# Side-chain swaps in a minibinder for a Clostridiaceae regulator

Target, a putative Zn-ribbon and HTH transcriptional regulator from Clostridiaceae (possibly a single domain of it): MYCYTMAYSLQCVLRELLMWTDISSEHPIFVKTVAKLSKKDLPKSIVEELKKLNKSFEELNMNAKEQLTNAQNSVAQPTMCGYMNQAKMLLNEFGRLNRIWIGLIKEIMKYGKDDKVWQTLLSHIEEEQIYMDRLFHTLYMQI

Starting binder, 65 residues: MSRILRRFLRRLDRRLEAYEERFEAAKALNGYNSDDVEFYDWMIKSMAKILEEFKELEEREEKEQ

Here is the predicted structure of the unmutated complex.
Amino acid sequence: MYCYTMAYSLQCVLRELLMWTDISSEHPIFVKTVAKLSKKDLPKSIVEELKKLNKSFEELNMNAKEQLTNAQNSVAQPTMCGYMNQAKMLLNEFGRLNRIWIGLIKEIMKYGKDDKVWQTLLSHIEEEQIYMDRLFHTLYMQI
Amino acid sequence: MSRILRRFLRRLDRRLEAYEERFEAAKALNGYNSDDVEFYDWMIKSMAKILEEFKELEEREEKEQ
Repeated sequence: MYCYTMAYSLQCVLRELLMWTDISSEHPIFVKTVAKLSKKDLPKSIVEELKKLNKSFEELNMNAKEQLTNAQNSVAQPTMCGYMNQAKMLLNEFGRLNRIWIGLIKEIMKYGKDDKVWQTLLSHIEEEQIYMDRLFHTLYMQI
Repeated sequence: MSRILRRFLRRLDRRLEAYEERFEAAKALNGYNSDDVEFYDWMIKSMAKILEEFKELEEREEKEQ
């Protein structure tokens, strides 16, 4: 069952986190790859930020997976309050990372302004990340 | 490089299918003009355009290899 904007269960919130952190971890790699293919001369500092964001979203995805597994197996040590607090921490961390990422996307858009394919990719990614920001803020407020 | 791009395109195809499923489910749950329905409608159209553009890029890279 999909949560969308309604936190029907803690597990559905964690499933949303799994999907969107997986997608978010891919995006810095895709941008870096397309930048190379289209010979965008991105500063080394931006390339390093892309690598850091990929790693951070991968770690968040792994943490969400662990929490979902623990909740499903009923062997998890935290009580229900503990599960909710951990999910809130993951949602907060996603929001923090995602705002950094959206800011970086806007900086990257300054390169290749006359390359429609490049700009279309960046705009698509930005729209996905903006939706995620609203989604997870909404879910956070419910739990 | 070409292998990474092909992987990206395959993942976009699967993502498009997932978004289409979520679009239909959102219409049933939230009504036609909800934020979720609007997002998935936009994303499906945007992804279809991106898939077309990147398939053309992949073809060009293979001819130039």

The binder laid two helices across a mostly helical site. One target stretch, from E16 to L37, mixed acidic and hydrophobic residues and mainly faced binder helix 1. Another, from K116 to Y131, mainly faced helix 2. The target's loop residues Y2, Y4 and T5 lay at one end.

None of these binders was made or assayed, so all structures and outcomes are computed predictions.

## Round 1: Y19N

Binder Y19 rested against target M19, W20 and E128, and hydrogen-bonded to E128. Against the starting design, Y19N was predicted to bind more weakly and was dropped.

Asparagine made no lasting contact with the target. It is polar but short, and probably could neither cover the hydrophobic residues nor reach the glutamate.

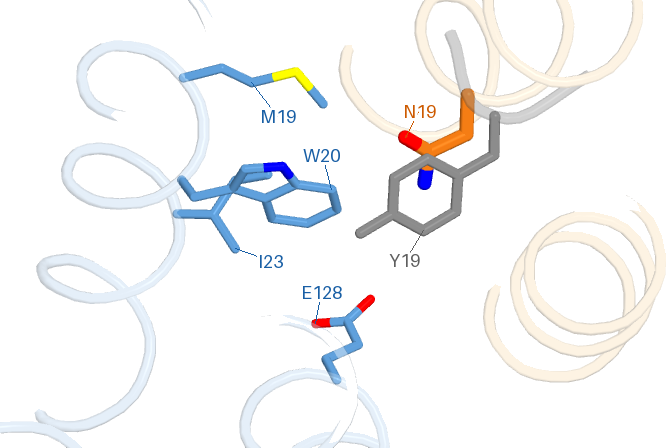
Y19N near target M19, W20, I23 and E128, with the old side chain gray, the new one orange and target residues blue. The close-ups each come from a single predicted structure, whose polar contacts are dashed; the description keeps to bonds found in a majority of the models.

## Round 2: L12F

Binder L12, in helix 1, had no persistent contact with the target. Per the model, L12F probably raised affinity, and it became the best design so far.

The ring brushed target F30 and H124, while binder I50 gained contact with target L121. The larger side chain may have filled spare room between the two target stretches, although its contacts were light.

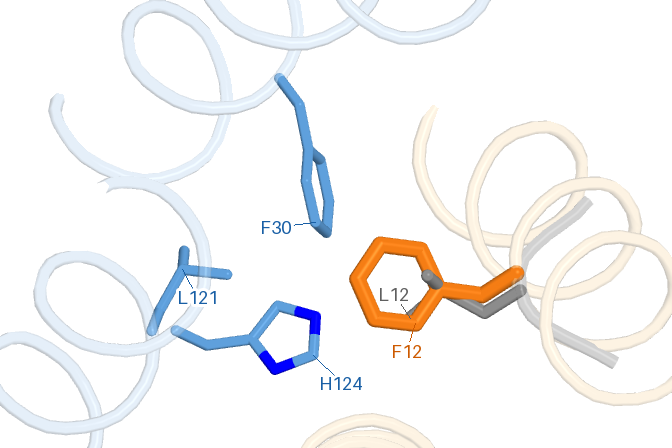
L12F with target F30, L121 and H124.

## Round 3: E61Q

Binder E61, near the end of helix 2, grazed target L37. The binder with E61Q was expected to bind about as tightly as the best design so far, and the swap was not kept.

Glutamine made no regular contact. With no salt bridge to lose here, the charge apparently mattered little.

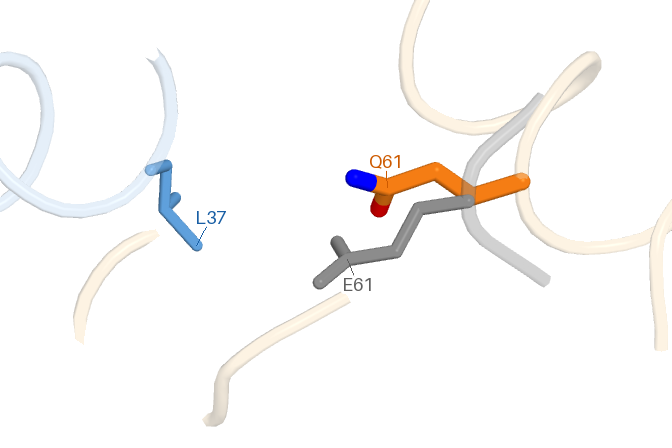
E61Q with target L37.

## Round 4: L29V

Binder L29, late in helix 1, lightly touched target Y4. Compared with the best design so far, L29V came out equivalent in predicted binding, so leucine stayed.

The shorter valine lost that touch, which suggests it had contributed little.

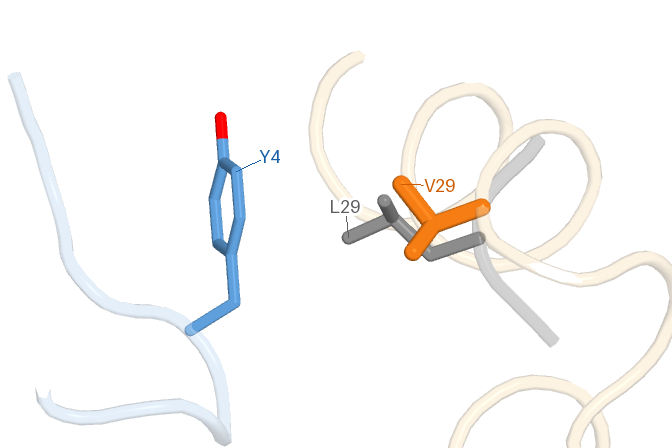
L29V with target Y4.

## Round 5: R15Q

Binder R15 lay against target I23 and H27, hydrogen-bonded to H27, and formed salt bridges with E26 and E128. In the model, R15Q likely lowered affinity, and it was set aside.

Glutamine kept only the contact with I23. Arginine's long, charged side chain had linked acids from both target stretches, and losing those links with no polar replacement was the likely cost in this design.

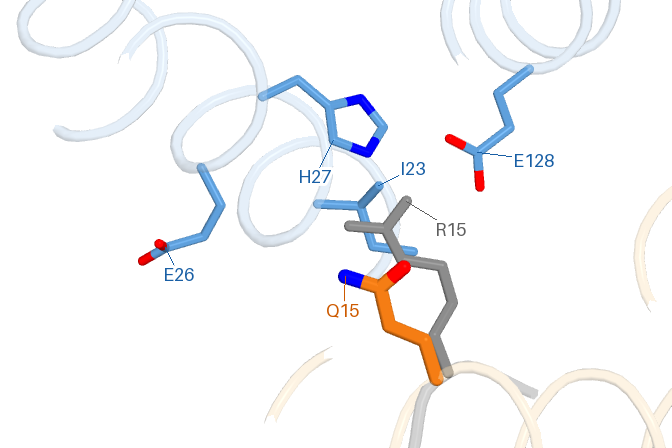
R15Q with target I23, E26, H27 and E128.

## Round 6: F12V/M43R

Binder F12 skimmed target F30 and H124, while binder M43 in helix 2 sat against target H124, E127 and E128. With F12V/M43R, the binder was expected to hold about as firmly as the best design so far. Neither swap was kept.

Valine lost contact with the target. Arginine formed salt bridges with E127 and E128 and hydrogen bonds to the side chain and backbone of H124. The binder also moved on the site, and its R11 lost a salt bridge to target D22. Gains and losses may have cancelled, but the swaps could not be judged separately.

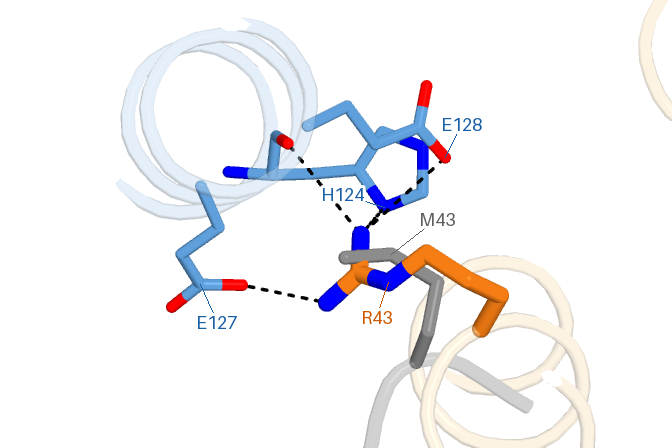
M43R with target H124, E127 and E128.

## Round 7: R11F/S46M

Binder R11 lay along target E26 and formed salt bridges with D22 and E26. Binder S46 hydrogen-bonded to target H124. Relative to the best design so far, R11F/S46M was predicted to be far weaker and was discarded.

Phenylalanine still leaned on E26 but could not pair with its charge, and methionine merely grazed target T120 and H124. Both swaps replaced polar interactions with nonpolar surface, so either or both could have caused the drop.

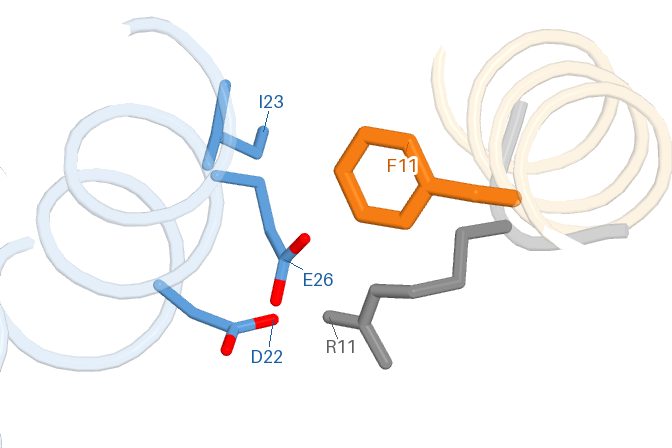
R11F with target D22, I23 and E26.

## Round 8: L29M/F39Y

Binder L29 brushed target Y4, and binder F39 rested on target E128 and Y131. By the model's estimate, L29M/F39Y probably left affinity about unchanged, and it was not adopted.

Methionine lightly touched target Y4 and Y8. Tyrosine kept the contact with Y131 but not E128, and binder D36 lost its hydrogen bond to Y131. Both swaps largely preserved side-chain character, which may explain why they were tolerated.

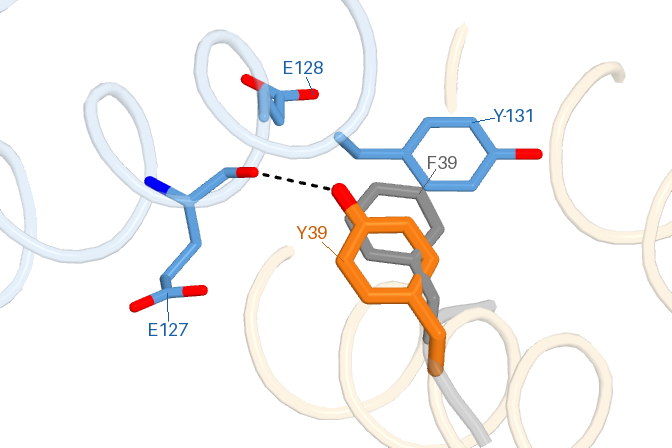
F39Y with target E127, E128 and Y131.

## Round 9: R22H/M47F

Binder R22 lay against target Y4 and M19 and formed a salt bridge with E16. Binder M47 contacted target H124. The R22H/M47F binder was expected to bind much less tightly than the best design so far and was dropped.

Histidine touched target Y2, Y4, E16 and M19, but a hydrogen bond replaced the salt bridge. Phenylalanine still met H124, while binder Y19 lost its packing against target E128. The missing charge or crowding by the new ring could each have been responsible.

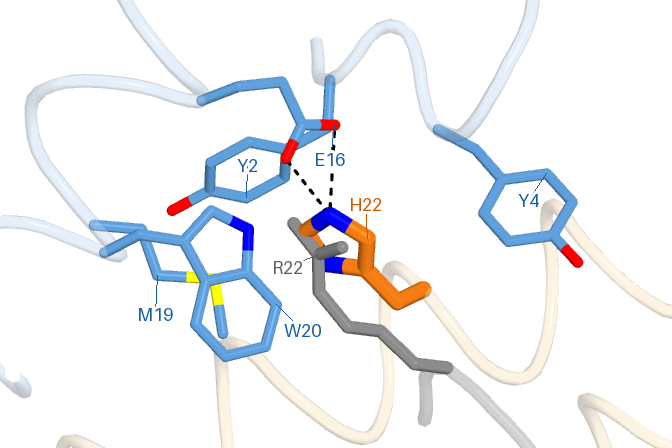
R22H with target Y2, Y4, E16, M19 and W20.

## Round 10: L5M/R11Y

Binder L5 grazed target F30, and binder R11 paired with target D22 and E26. Set against the best design so far, L5M/R11Y gave weaker predicted binding and was not kept.

Methionine reached target L37, but tyrosine only skimmed E26. As in round 7, an aromatic residue at position 11 gave up the salt bridges, and binder I4 lost contact with target T33. This pointed to a preference for positive charge, although neither round changed R11 alone.

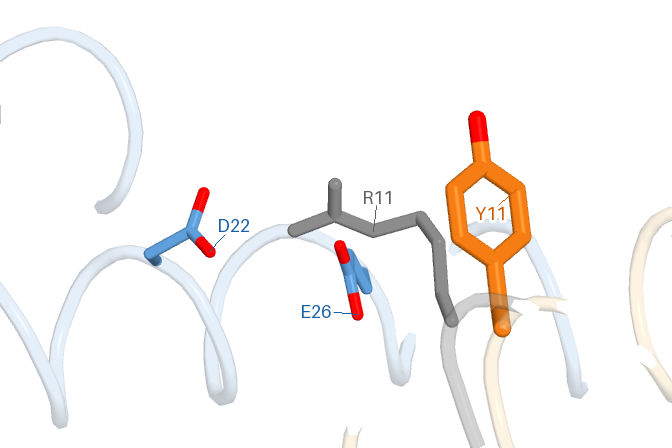
R11Y with target D22 and E26.

## Round 11: S46N

Binder S46 made a hydrogen bond to target H124. According to the model, S46N probably did not alter affinity, so serine stayed.

Asparagine also hydrogen-bonded to H124, suggesting that either small polar side chain could serve.

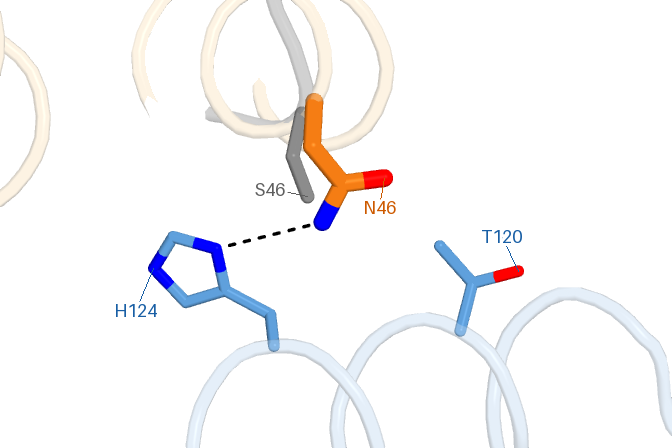
S46N with target T120 and H124.

## Round 12: L5V/D36H

Binder L5 lightly touched target F30, and binder D36, early in helix 2, hydrogen-bonded to target Y131. The binder with L5V/D36H was expected to bind more tightly and took over as the best design so far.

Valine settled against F30. Histidine kept a hydrogen bond to Y131 and added packing against it and target T5. Elsewhere, binder F8 met target H27, and binder N30 hydrogen-bonded to T5. A closer fit at both ends of the site was a plausible cause, but neither swap could be credited alone.

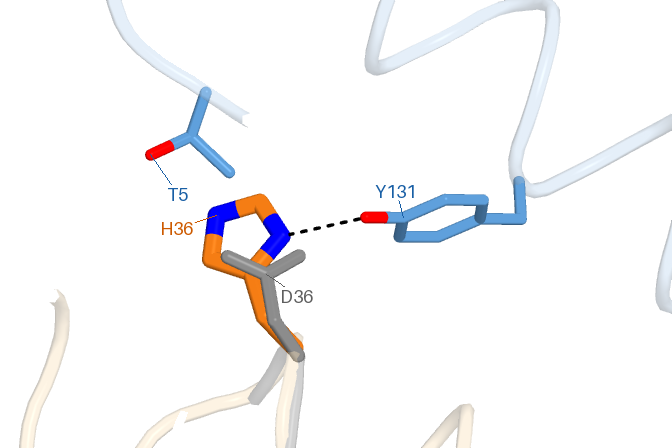
D36H with target T5 and Y131.

## Round 13: R15Q

R15Q was now made in the design carrying V5 and H36, where binder R15 still engaged target I23, E26, H27 and E128. Versus the best design so far, predicted binding was equivalent, and arginine stayed.

Unlike in round 5, glutamine hydrogen-bonded to E128 as well as touching I23. That bond, or the changed fit elsewhere, may have offset the lost salt bridges. A swap's effect can depend on the design that receives it.

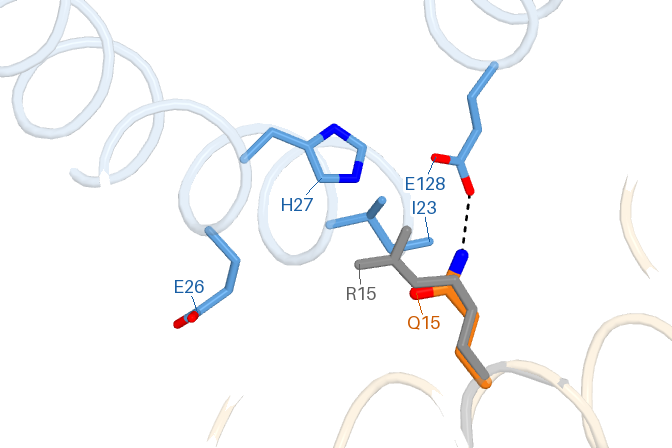
R15Q with target I23, E26, H27 and E128.

## Round 14: M47G

Binder M47, midway along helix 2, rested against target H124. Per the model, M47G probably increased affinity, and it became the best design so far.

Glycine made only faint contact with H124. Binder M43 regained contact with target E127, while binder S46 and K49 lost some packing. These contacts did not explain the gain, and glycine usually destabilizes helices. Removing bulk may have let the helix sit better, which would also fit the poor result of the pair containing M47F.

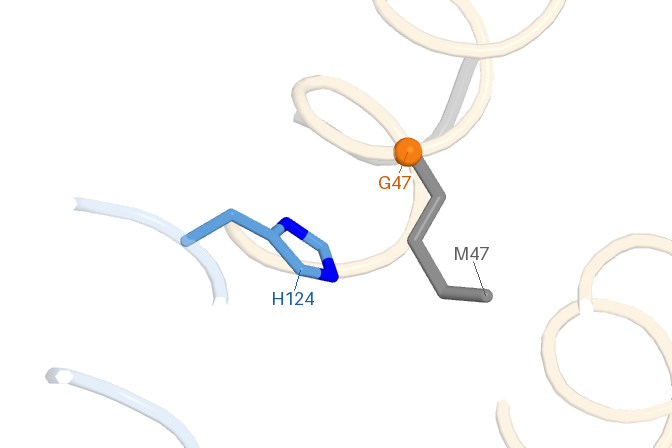
M47G with target H124.

## Round 15: F39Q/Y40F

Binder F39 covered target E127, E128 and Y131, and binder Y40 also lay against Y131. With F39Q/Y40F, the binder was expected to bind far less tightly than the best design so far. The pair was discarded.

Glutamine touched Y131 and hydrogen-bonded to target R134 but left the glutamates, and binder M43 lost contact with target H124 and E127. F40 kept its contact with Y131. Losing the ring at position 39 seemed the likelier cause, though the missing hydroxyl at 40 could not be excluded.

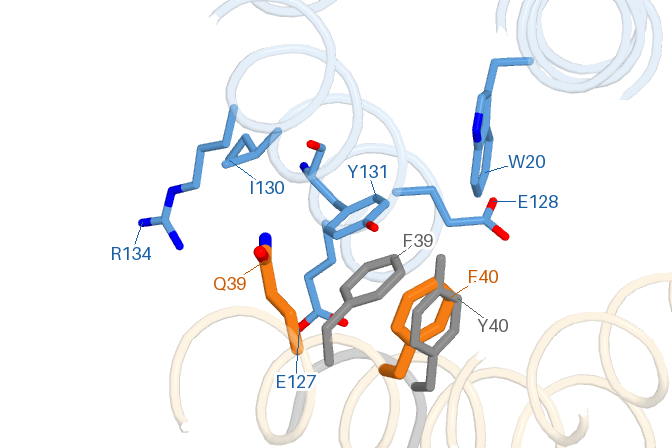
F39Q/Y40F with target W20, E127, E128, I130, Y131 and R134.

## Round 16: R15Q/A26I

Binder R15 engaged target I23, E26, H27 and E128, whereas binder A26 had no regular target contact. Compared with the best design so far, R15Q/A26I was predicted to be weaker and was dropped.

Glutamine touched target I23 and F30 and hydrogen-bonded to E26, and isoleucine reached target Y4 and T5. The new contacts may not have repaid the lost salt bridges. However, R15Q alone had been neutral in round 13, so A26I could also have been responsible.

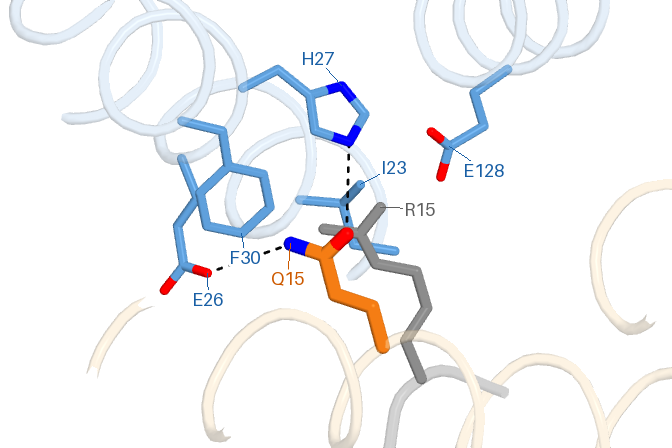
R15Q with target I23, E26, H27, F30 and E128.

## Round 17: N30E

Binder N30, at the end of helix 1, hydrogen-bonded to target T5. In the model, N30E likely left affinity about the same, and it was not carried forward.

Glutamate also hydrogen-bonded to T5 and lay against it. A threonine hydroxyl can pair with an amide or a carboxylate, which may explain the tolerance.

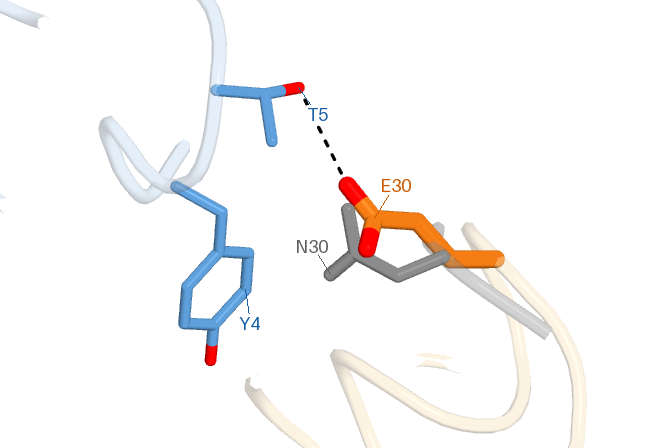
N30E with target Y4 and T5.

## Round 18: Y19Q

Binder Y19 still covered target M19 and W20 and reached E128 with a hydrogen bond. The Y19Q binder was expected to bind much less tightly than the best design so far, so tyrosine stayed.

Glutamine only brushed target M19, W20 and I23 and made no bond to E128. Binder N30 and M43 also lost contacts. As in round 1, an amide apparently could not replace a broad ring tipped with a hydroxyl.

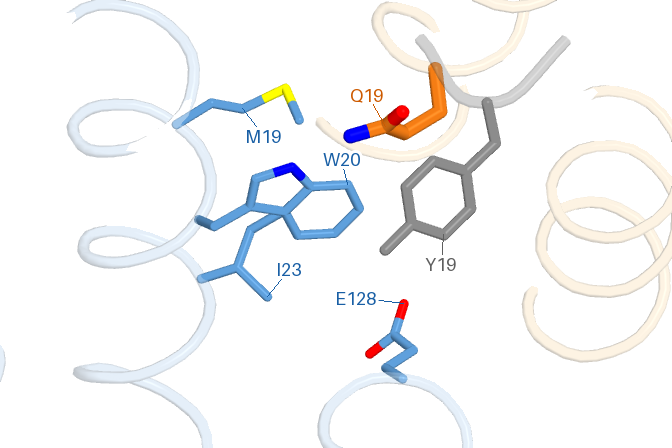
Y19Q with target M19, W20, I23 and E128.

## Round 19: K49D

Binder K49, in helix 2, sat near another positive charge, target K116. Against the best design so far, K49D was equivalent in predicted binding and was not kept.

Aspartate removed the potential repulsion but made no lasting target contact. It may have been too short to pair with K116, and the original repulsion was probably mild.

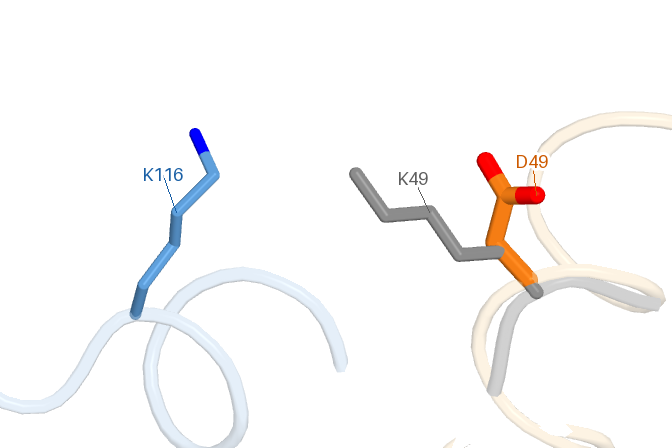
K49D with target K116.

## The final design

The best design overall came from round 14 and carried L5V, L12F, D36H and M47G. It was predicted to bind far better than the start, with a confidently modelled interface.

Final binder: MSRIVRRFLRRFDRRLEAYEERFEAAKALNGYNSDHVEFYDWMIKSGAKILEEFKELEEREEKEQ

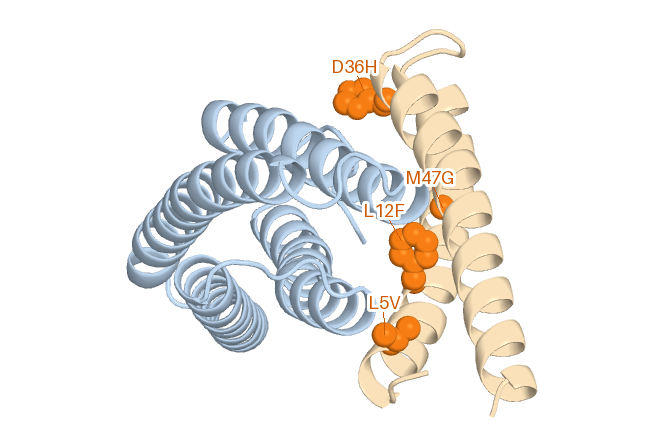
The final complex, with the target pale blue, the binder pale orange and side chains that differ from the start as orange spheres.

## What this target wants from a binder

The predictions favored a helix 1 that answered the target's acids with positive charge: R7 at target E26, R11 at D22 and E26, R15 at E26 and E128, and R22 at E16. R7 was never varied, the evidence for R11 and R22 came from paired swaps, and the value of R15 depended on the surrounding design.

Aromatic residues were favored between the target stretches. The clearest case was binder Y19, covering target M19 and W20 while bonding to E128. Binder F12 helped near target H124, and a ring at position 39 appeared to suit target Y131. Binder I4, F8, I50 and F54 supplied further hydrophobic packing but were never varied.

The model also favored binder V5 at target F30 together with H36 at target T5 and Y131. Near target H124, it preferred glycine to methionine at binder position 47 and accepted serine or asparagine at 46. Binder positions 29, 30, 49 and 61 were indifferent to the swaps tried.

The predictions argued most clearly against amides at binder position 19. Less certainly, they argued against aromatic replacements for R11 and R22, bulk at 46 or 47, and giving up the ring at 39.